The target was the nitrite reductase (NAD(P)H) small subunit from Streptomycetaceae.

Target sequence: MTAPTAPARTLVEIHDGTTWVPVVAYEELTPGRGVPVLLGTEQIALYRDTAGRLYALDHRDPFSGAYVMARGLLGSRAGVPVVASPMYKQAFDLRTGECLDEEGGPEGTSARLRVWPVRTGPGPGPGPA

Starting antibody Fv, with heavy (HC) and light (LC) chains each numbered sequentially: VH: QVQLQESGPGLVKPSETLSLTCTVSGFSVSDLNLHWVRQAPGKGLEWLGVILWQGDTTYNTPFTSRLTISVDTSKNQFSLKLSSVTAADTAVYYCARAEGPVMAHWGQGTLVTVSS VL: EIVLTQSPDFQSVTPKEKVTITCRASQSVGNRLHWYQQKPDQSPKLLIKHASTLQSGIPSRFSGSGSGTDFTLTINSLEAEDAATYYCQQDYNGRWTFGQGTKLEIK

Structure prediction before any mutation:
């Protein structure tokens, strides 16, 4: 009467600069939307686009200081995949973190979001098998 | 030309819900952040809350349990509901359209008196 | 919660004088501080954004300075129509607050 053991879930992993860290199951991500995740003390906005591609950027919006980027609107601008901040509507390149609307942030700080490496499963290359 | 105009009852009884509507023209309510601000007679400006361009809301802390801000895109309006009002809620109520972090366009304001 | 404290609450002023109004934030807001003017029975009007950037259409006698926690609005050579209440406002971390206001009256 016991069901067989379910297959392992596909996990989304983010690289913290030292190692790949599992953060969420891939099927829990809604296409076209982002979720906030924690990587140690770092807050990261993790997005799954409508094609199923993954992007991970800083969660903090540099223009407002608010941790809101995971709630941003995904889209494109002239073929560039972007996310627009829910606060003041600046668009950021999902691949590079570059702000497309302004060259610098408030007080001369960078407007660019950090880009975090992200992957699914056991990672690139063969896993133990 | 950008215009905002508040409307609603000028008198509300204690414990009831204050309801106001801001009718806008010259822009779509879904394009920009929209604020409600009030001013009690002889007092300063008090920020109540904002509805962000994608629909999320943030309310000033004292109002989180009583305040609702919403949009009606078909009428190009946004609204304020403040429940369980008291005399302390007597004020001129303003709607305002943001330009980023600032409120660059304001309605003329409407006085709401809370009295038995 | 960021509190903005303005000084003075009230000032009686003479035309042509230089007027200085201050705003102190309870914690750093960077340059996320903005100034408004409100004349009697009117809606507020934006004067200065991001501490020092003059809004289009505002006379050059208005200027702003400061960063972090201490900010100043200056009116060089006050005009009679500048009699109004002035408010600072911050937007740090996606939350908005106003200072309590500074009322200027003409002697």
């Amino acid at each position: 009467m016991t069901a067989p053991t379910a297959p392992a879930r596909t996990l989304v992993e983010i690289h913290d600069g030292t190692t790949w860290v599992p953060v969420v199951a891939y099927e829990e991500l809604t296409p076209g939307r982002g979720v906030p995740v924690l990587l140690g003390t770092e807050q990261i906005a993790l997005y799954r686009d409508t094609a199923g591609r993954l992007y991970a950027l800083d969660h903090r919006d540099p223009f407002s200081g608010a941790y809101v980027m995971a709630r941003g609107l995904l889209g494109s601008r002239a073929g560039v995949p972007v996310v627009a901040s829910p606060m003041y509507k600046q668009a950021f390149d999902l691949r590079t973190g570059e702000c497309l609307d302004e060259e610098g942030g408030p007080e001369g700080t960078s407007a660019r979001l950090r880009v975090w490496p992200v992957r699914t499963g056991p990672g690139p290359g063969p896993g133990p098998a | 030309q950008v215009q905002l105009q508040e409307s609603g009852p000028g008198l509300v009884k204690p414990s009831e819900t204050l309801s106001l509507t801001c009718t806008v023209s010259g822009f779509s309510v879904s394009d920009l952040n929209l604020h409600w601000v009030r001013q009690a007679p002889g007092k300063g400006l008090e920020w109540l809350g904002v509805i962000l361009w994608q629909g999320d809301t943030t309310y000033n802390t004292p109002f989180t349990s009583r305040l609702t801000i919403s949009v009606d895109t078909s009428k190009n309006q946004f609204s304020l509901k403040l429940s369980s009002v008291t005399a302390a809620d007597t004020a001129v109520y303003y709607c305002a359209r943001a330009e980023g972090p600032v409120m660059a366009h304001w309605g003329q304001g409407t006085l709401v008196t809370v009295s038995s | 919660e960021i509190v903005l404290t303005q000084s003075p609450d009230f000032q009686s002023v003479t035309p042509k004088e230089k007027v200085t109004i201050t705003c102190r934030a309870s914690q750093s807001v960077g340059n996320r501080l903005h100034w408004y003017q409100q004349k009697p029975d009117q809606s507020p009007k934006l004067l200065i954004k991001h501490a020092s950037t003059l809004q289009s259409g505002i006379p050059s006698r208005f200027s702003g300075s400061g960063s972090g926690t201490d900010f100043t609005l200056t009116i060089n050579s006050l005009e009679a129509e500048d009699a109004a209440t002035y408010y600072c406002q911050q937007d740090y971390n996606g939350r908005w607050t106003f200072g309590q206001g500074t009322k200027l009256e003409i002697k």

Nothing here was measured: the structures and the outcomes were all computed.

The first variant, HC L52F+W53Y, had far weaker predicted binding than the start. In CDR-H2, HC L52 had rested against target M87, while HC W53 lay against target L73, A84, P86 and K89 and hydrogen-bonded to the backbone of S85 and P86. The variant could not be placed reliably on the target, so its contacts were unknown. Both new side chains were aromatic, which suggests that shape mattered beyond general chemical type, though either could have been responsible.

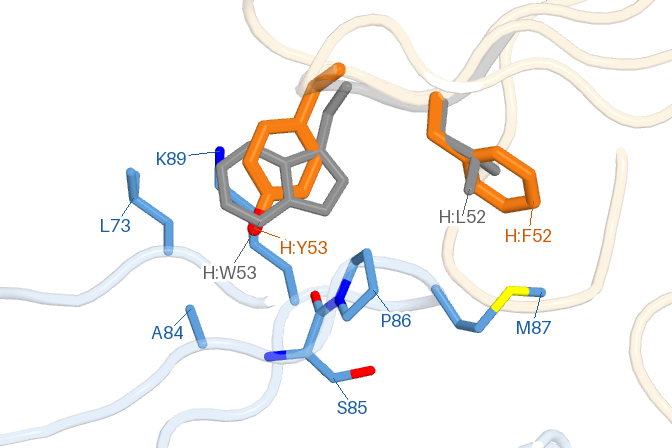
HC L52F+W53Y overlaid on the earlier pose near target L73, P86, M87 and K89, with old side chains gray, new ones orange and target residues blue. Throughout, dashed lines are the polar contacts of just the one model drawn; only those that persist from model to model count as bonds in the text.

HC Q54S, also made on the starting design, was computed to be favorable. The glutamine had touched target P86 and hydrogen-bonded to the backbone of target R71. Serine kept only the P86 contact, so the contacts did not explain the gain. This variant became the running best.

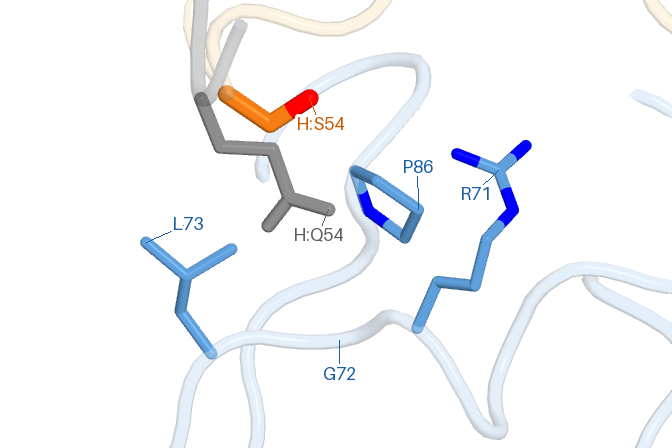
HC Q54S beside target R71, G72, L73 and P86.

HC W53L + LC N93Y was far inferior to the running best by the score. No dependable binding pose emerged. Leucine lacks the broad ring and the hydrogen-bond donor that the tryptophan had presented around target P86, a plausible cause. But LC N93 had made a backbone-to-backbone hydrogen bond with target S64, and a bulky tyrosine might have disturbed that too.

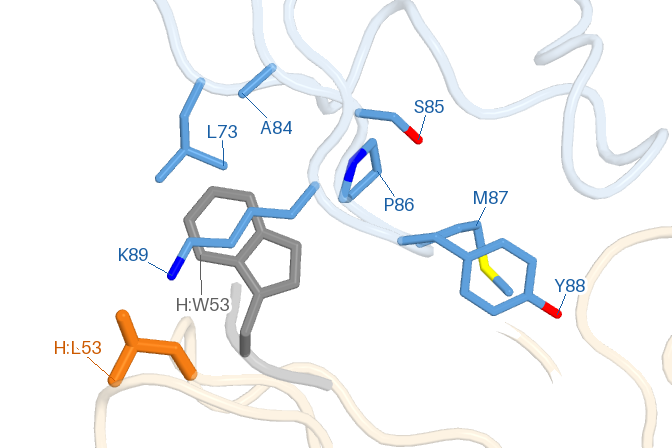
HC W53L overlaid on the earlier pose, among target L73, A84, P86 and K89.

With HC W53G + LC N93L, predicted binding was far weaker, and the binder's placement was uncertain. Glycine removed the side chain that had spanned target L73, A84, P86 and K89, and probably loosened CDR-H2 as well. Its effect could not be separated from that of the LC replacement beside target S64.

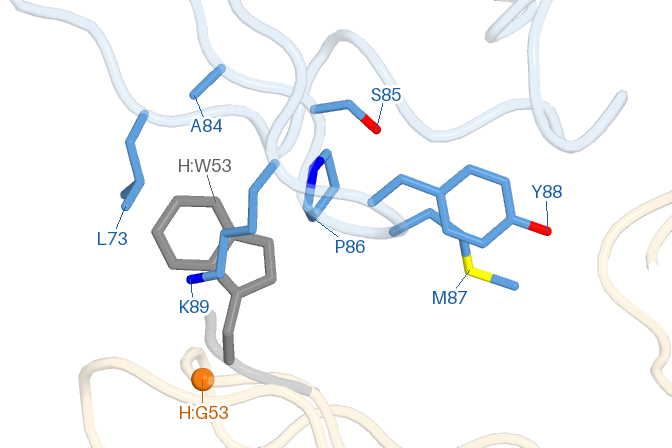
HC W53G with target L73 and the stretch from A84 to K89.

The pair HC L52R + LC Y92D was computed to be highly unfavorable. HC L52 had offered a nonpolar surface to target M87, whereas LC Y92 had only grazed target R60, S64 and G65. Both replacements introduced charge, and without a trustworthy model of the complex, neither could be singled out.

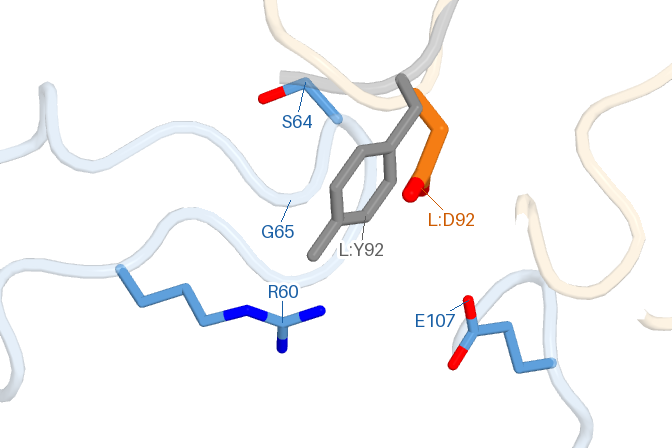
LC Y92D overlaid on the earlier pose near target R60, S64, G65 and E107.

A single replacement in CDR-L3, LC D91K, made predicted binding far weaker. The aspartate had formed a hydrogen bond with target Y88, and the lysine variant had no well-defined pose. Lysine is longer, oppositely charged and unable to accept a hydrogen bond when protonated, so it was probably a poor partner for the tyrosine.

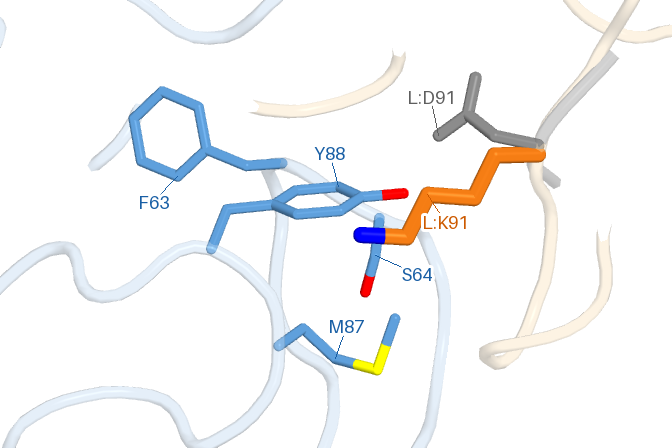
LC D91K overlaid on the earlier pose beside target F63, S64, M87 and Y88.

HC L52R on its own proved far inferior by the score. Again no reliable complex was predicted, so this replacement was enough to do the damage without LC Y92D. The leucine's contact with target M87 suggested a reason: a long, charged arginine would be hard to fit, and costly to strip of water, against a methionine.

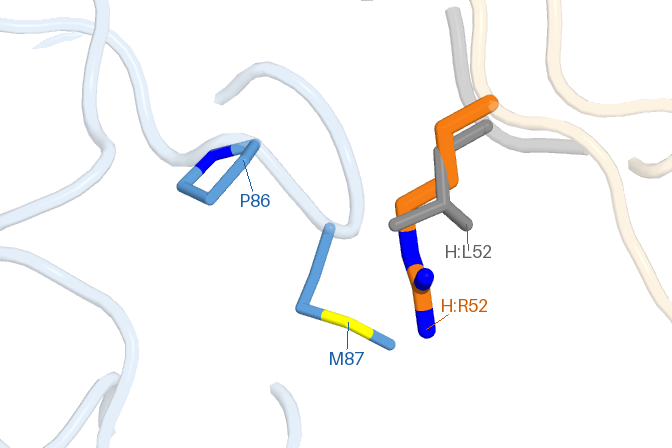
HC L52R overlaid on the earlier pose next to target P86 and M87.

In CDR-H3, HC P101A was computed to be strongly unfavorable. The proline had sat against target Y88, and with alanine the binding arrangement became uncertain. Proline rings pair well with aromatic side chains and also restrict the backbone, so this small change may have cost both a contact and the loop's shape.

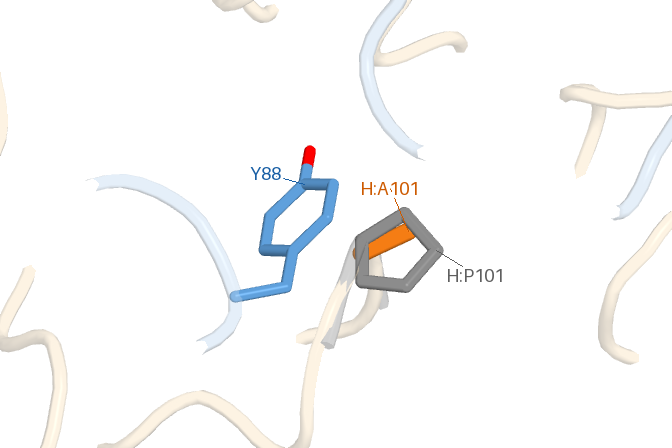
HC P101A beside target Y88.

Predicted binding was much weaker for HC W53D + LC N31E, which yielded no credible pose. A small, charged aspartate seemed ill suited to the largely nonpolar patch around target L73, A84 and P86. LC N31 had touched target P106 and hydrogen-bonded to its backbone, however, so the glutamate may have contributed too.

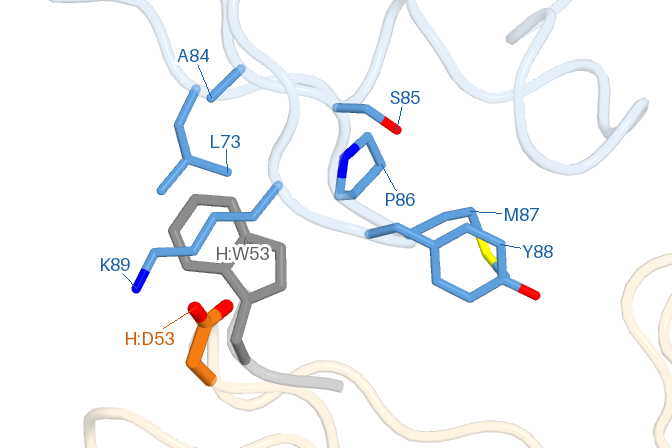
HC W53D overlaid on the earlier pose, facing target L73, A84, P86 and K89.

HC L32Y+T58F was superior by the score, and both replacements joined HC Q54S in the running best. HC T58 had made no lasting contact with the target, but phenylalanine reached target M87, and aromatic rings tend to sit well against methionine. HC position 32 had no steady contact before or after. That made HC T58F the likelier contributor, although it was never tested alone.

Contacts shifted elsewhere too. HC S54 gained a hydrogen bond to the backbone of target P86, while HC W53 lost its bond to target S85. Target P106 gained a backbone-to-backbone hydrogen bond with LC N31 and a contact with LC R32.

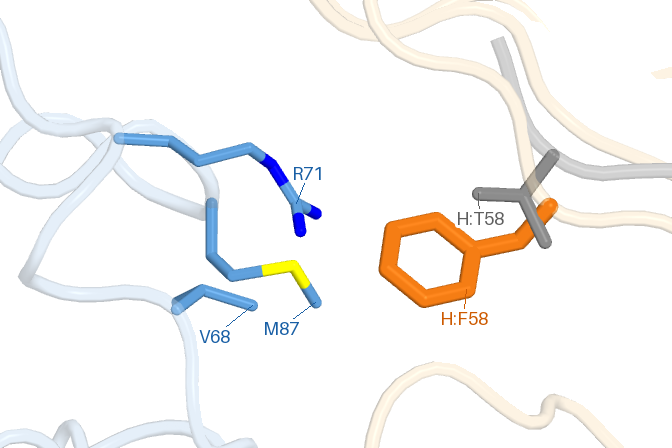
HC T58F with target V68, R71 and M87.

LC R32I, in CDR-L1, gave far weaker predicted binding. Although the arginine had been close to the like charge of target R60, it had formed a salt bridge with target E107, hydrogen-bonded to the backbone of P62 and F63, and leaned on S64 and P106. Isoleucine kept only the S64 contact, and neighboring LC N31 lost its backbone bond to target P106. The arginine's interactions apparently outweighed any repulsion.

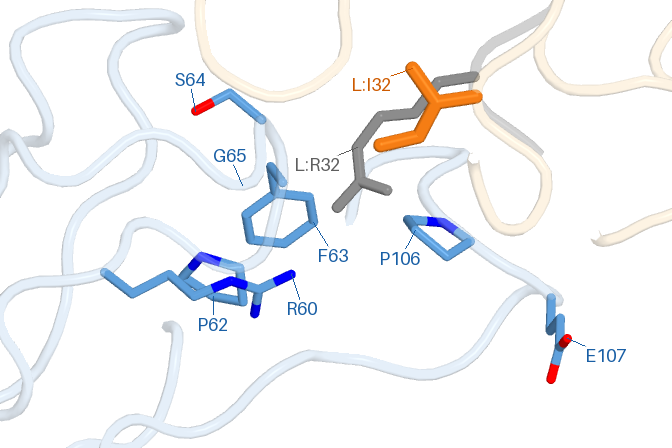
LC R32I among target R60, P62, F63, S64, P106 and E107.

Back in CDR-H2, HC S54L+D56Y was computed to be favorable and became the running best. Leucine gave up the serine's hydrogen bond to target P86 but stayed against that residue and also reached target L73. Tyrosine traded the aspartate's salt bridge with target R71 for a hydrogen bond to its backbone, still lay against R71, and added contact with target P86. HC W53 also regained its bond to target S85. Broader nonpolar coverage may have more than repaid the lost polar contacts, though each replacement's share was unknown.

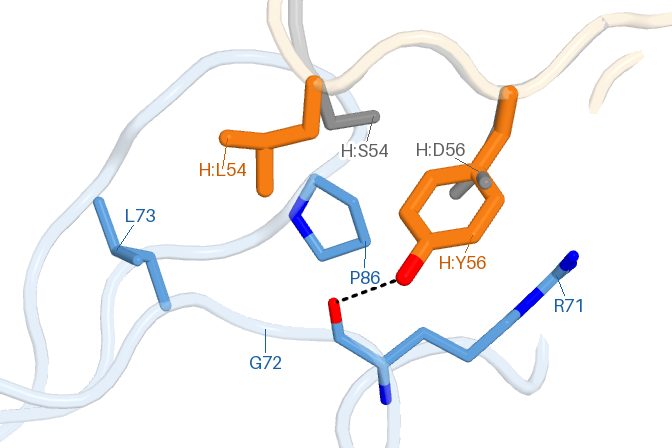
HC S54L+D56Y beside target R71, G72, L73 and P86.

By the score, HC F58M + LC R32F was far inferior. Methionine preserved the contact with target M87, and the new LC phenylalanine touched target F63, S64, P106 and E107. Gone were the arginine's salt bridge and hydrogen bonds, along with the backbone bond between LC N31 and target P106. The resemblance to LC R32I suggested that nonpolar contact could not stand in for this polar network, although the HC replacement may also have mattered.

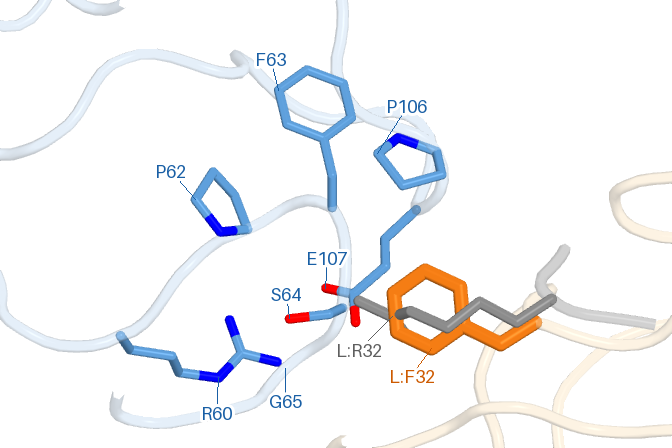
LC R32F among target P62, F63, S64, P106 and E107.

HC L52V+P101T left predicted binding much weaker, with no convincing placement on the target. The original residues had met target M87 and Y88, respectively. Valine has a shorter reach than leucine, and threonine lacks proline's ring, so either or both could have undermined the fit.

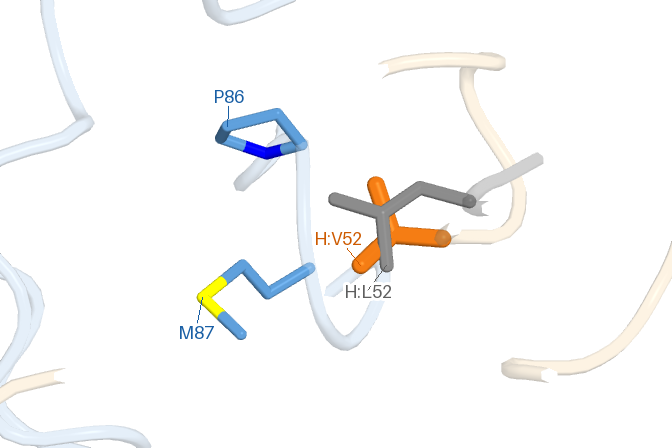
HC L52V next to target P86 and M87.

The best design overall was the start with HC L32Y+Q54L+D56Y+T58F and an unchanged LC. Its predicted binding was far stronger than that of the start, and its interface was modelled with confidence.

Final sequence: VH: QVQLQESGPGLVKPSETLSLTCTVSGFSVSDYNLHWVRQAPGKGLEWLGVILWLGYTFYNTPFTSRLTISVDTSKNQFSLKLSSVTAADTAVYYCARAEGPVMAHWGQGTLVTVSS VL: EIVLTQSPDFQSVTPKEKVTITCRASQSVGNRLHWYQQKPDQSPKLLIKHASTLQSGIPSRFSGSGSGTDFTLTINSLEAEDAATYYCQQDYNGRWTFGQGTKLEIK

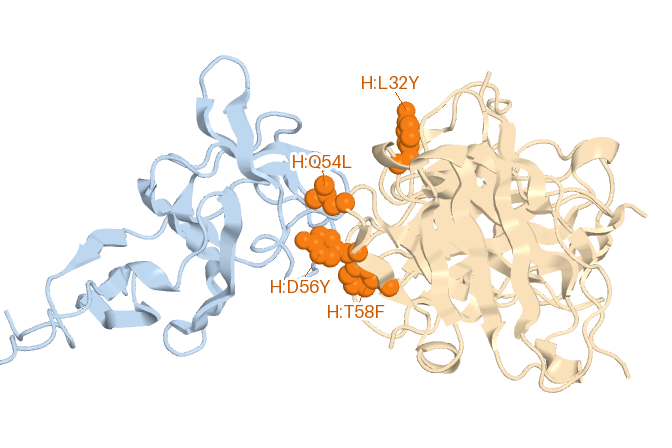
The whole final complex, with the target pale blue, the binder pale orange and side chains that differ from the start shown as orange spheres.

Taken together, the predictions favored a binder that covered target L73 and P86 to Y88 with well-fitting nonpolar and aromatic side chains. At the center were tryptophan at HC 53, leucine at HC 52 and proline at HC 101, although the tryptophan was only ever replaced alongside another residue. Room for improvement appeared to lie further along CDR-H2, where the favored combination was leucine at HC 54, tyrosine at HC 56 and phenylalanine at HC 58. LC W96 also lay against target M87 and Y88, and HC D31 and N33 supplied hydrogen bonds, but these were never varied.

On the LC, the predictions favored specific polar partners: aspartate at 91 for target Y88, and arginine at 32 for target E107 and the backbone of P62 and F63. They argued against shrinking HC W53, putting charge at HC 52 or changing its size, giving up the HC P101 ring, reversing the charge at LC 91, and exchanging LC R32 for a hydrophobic residue.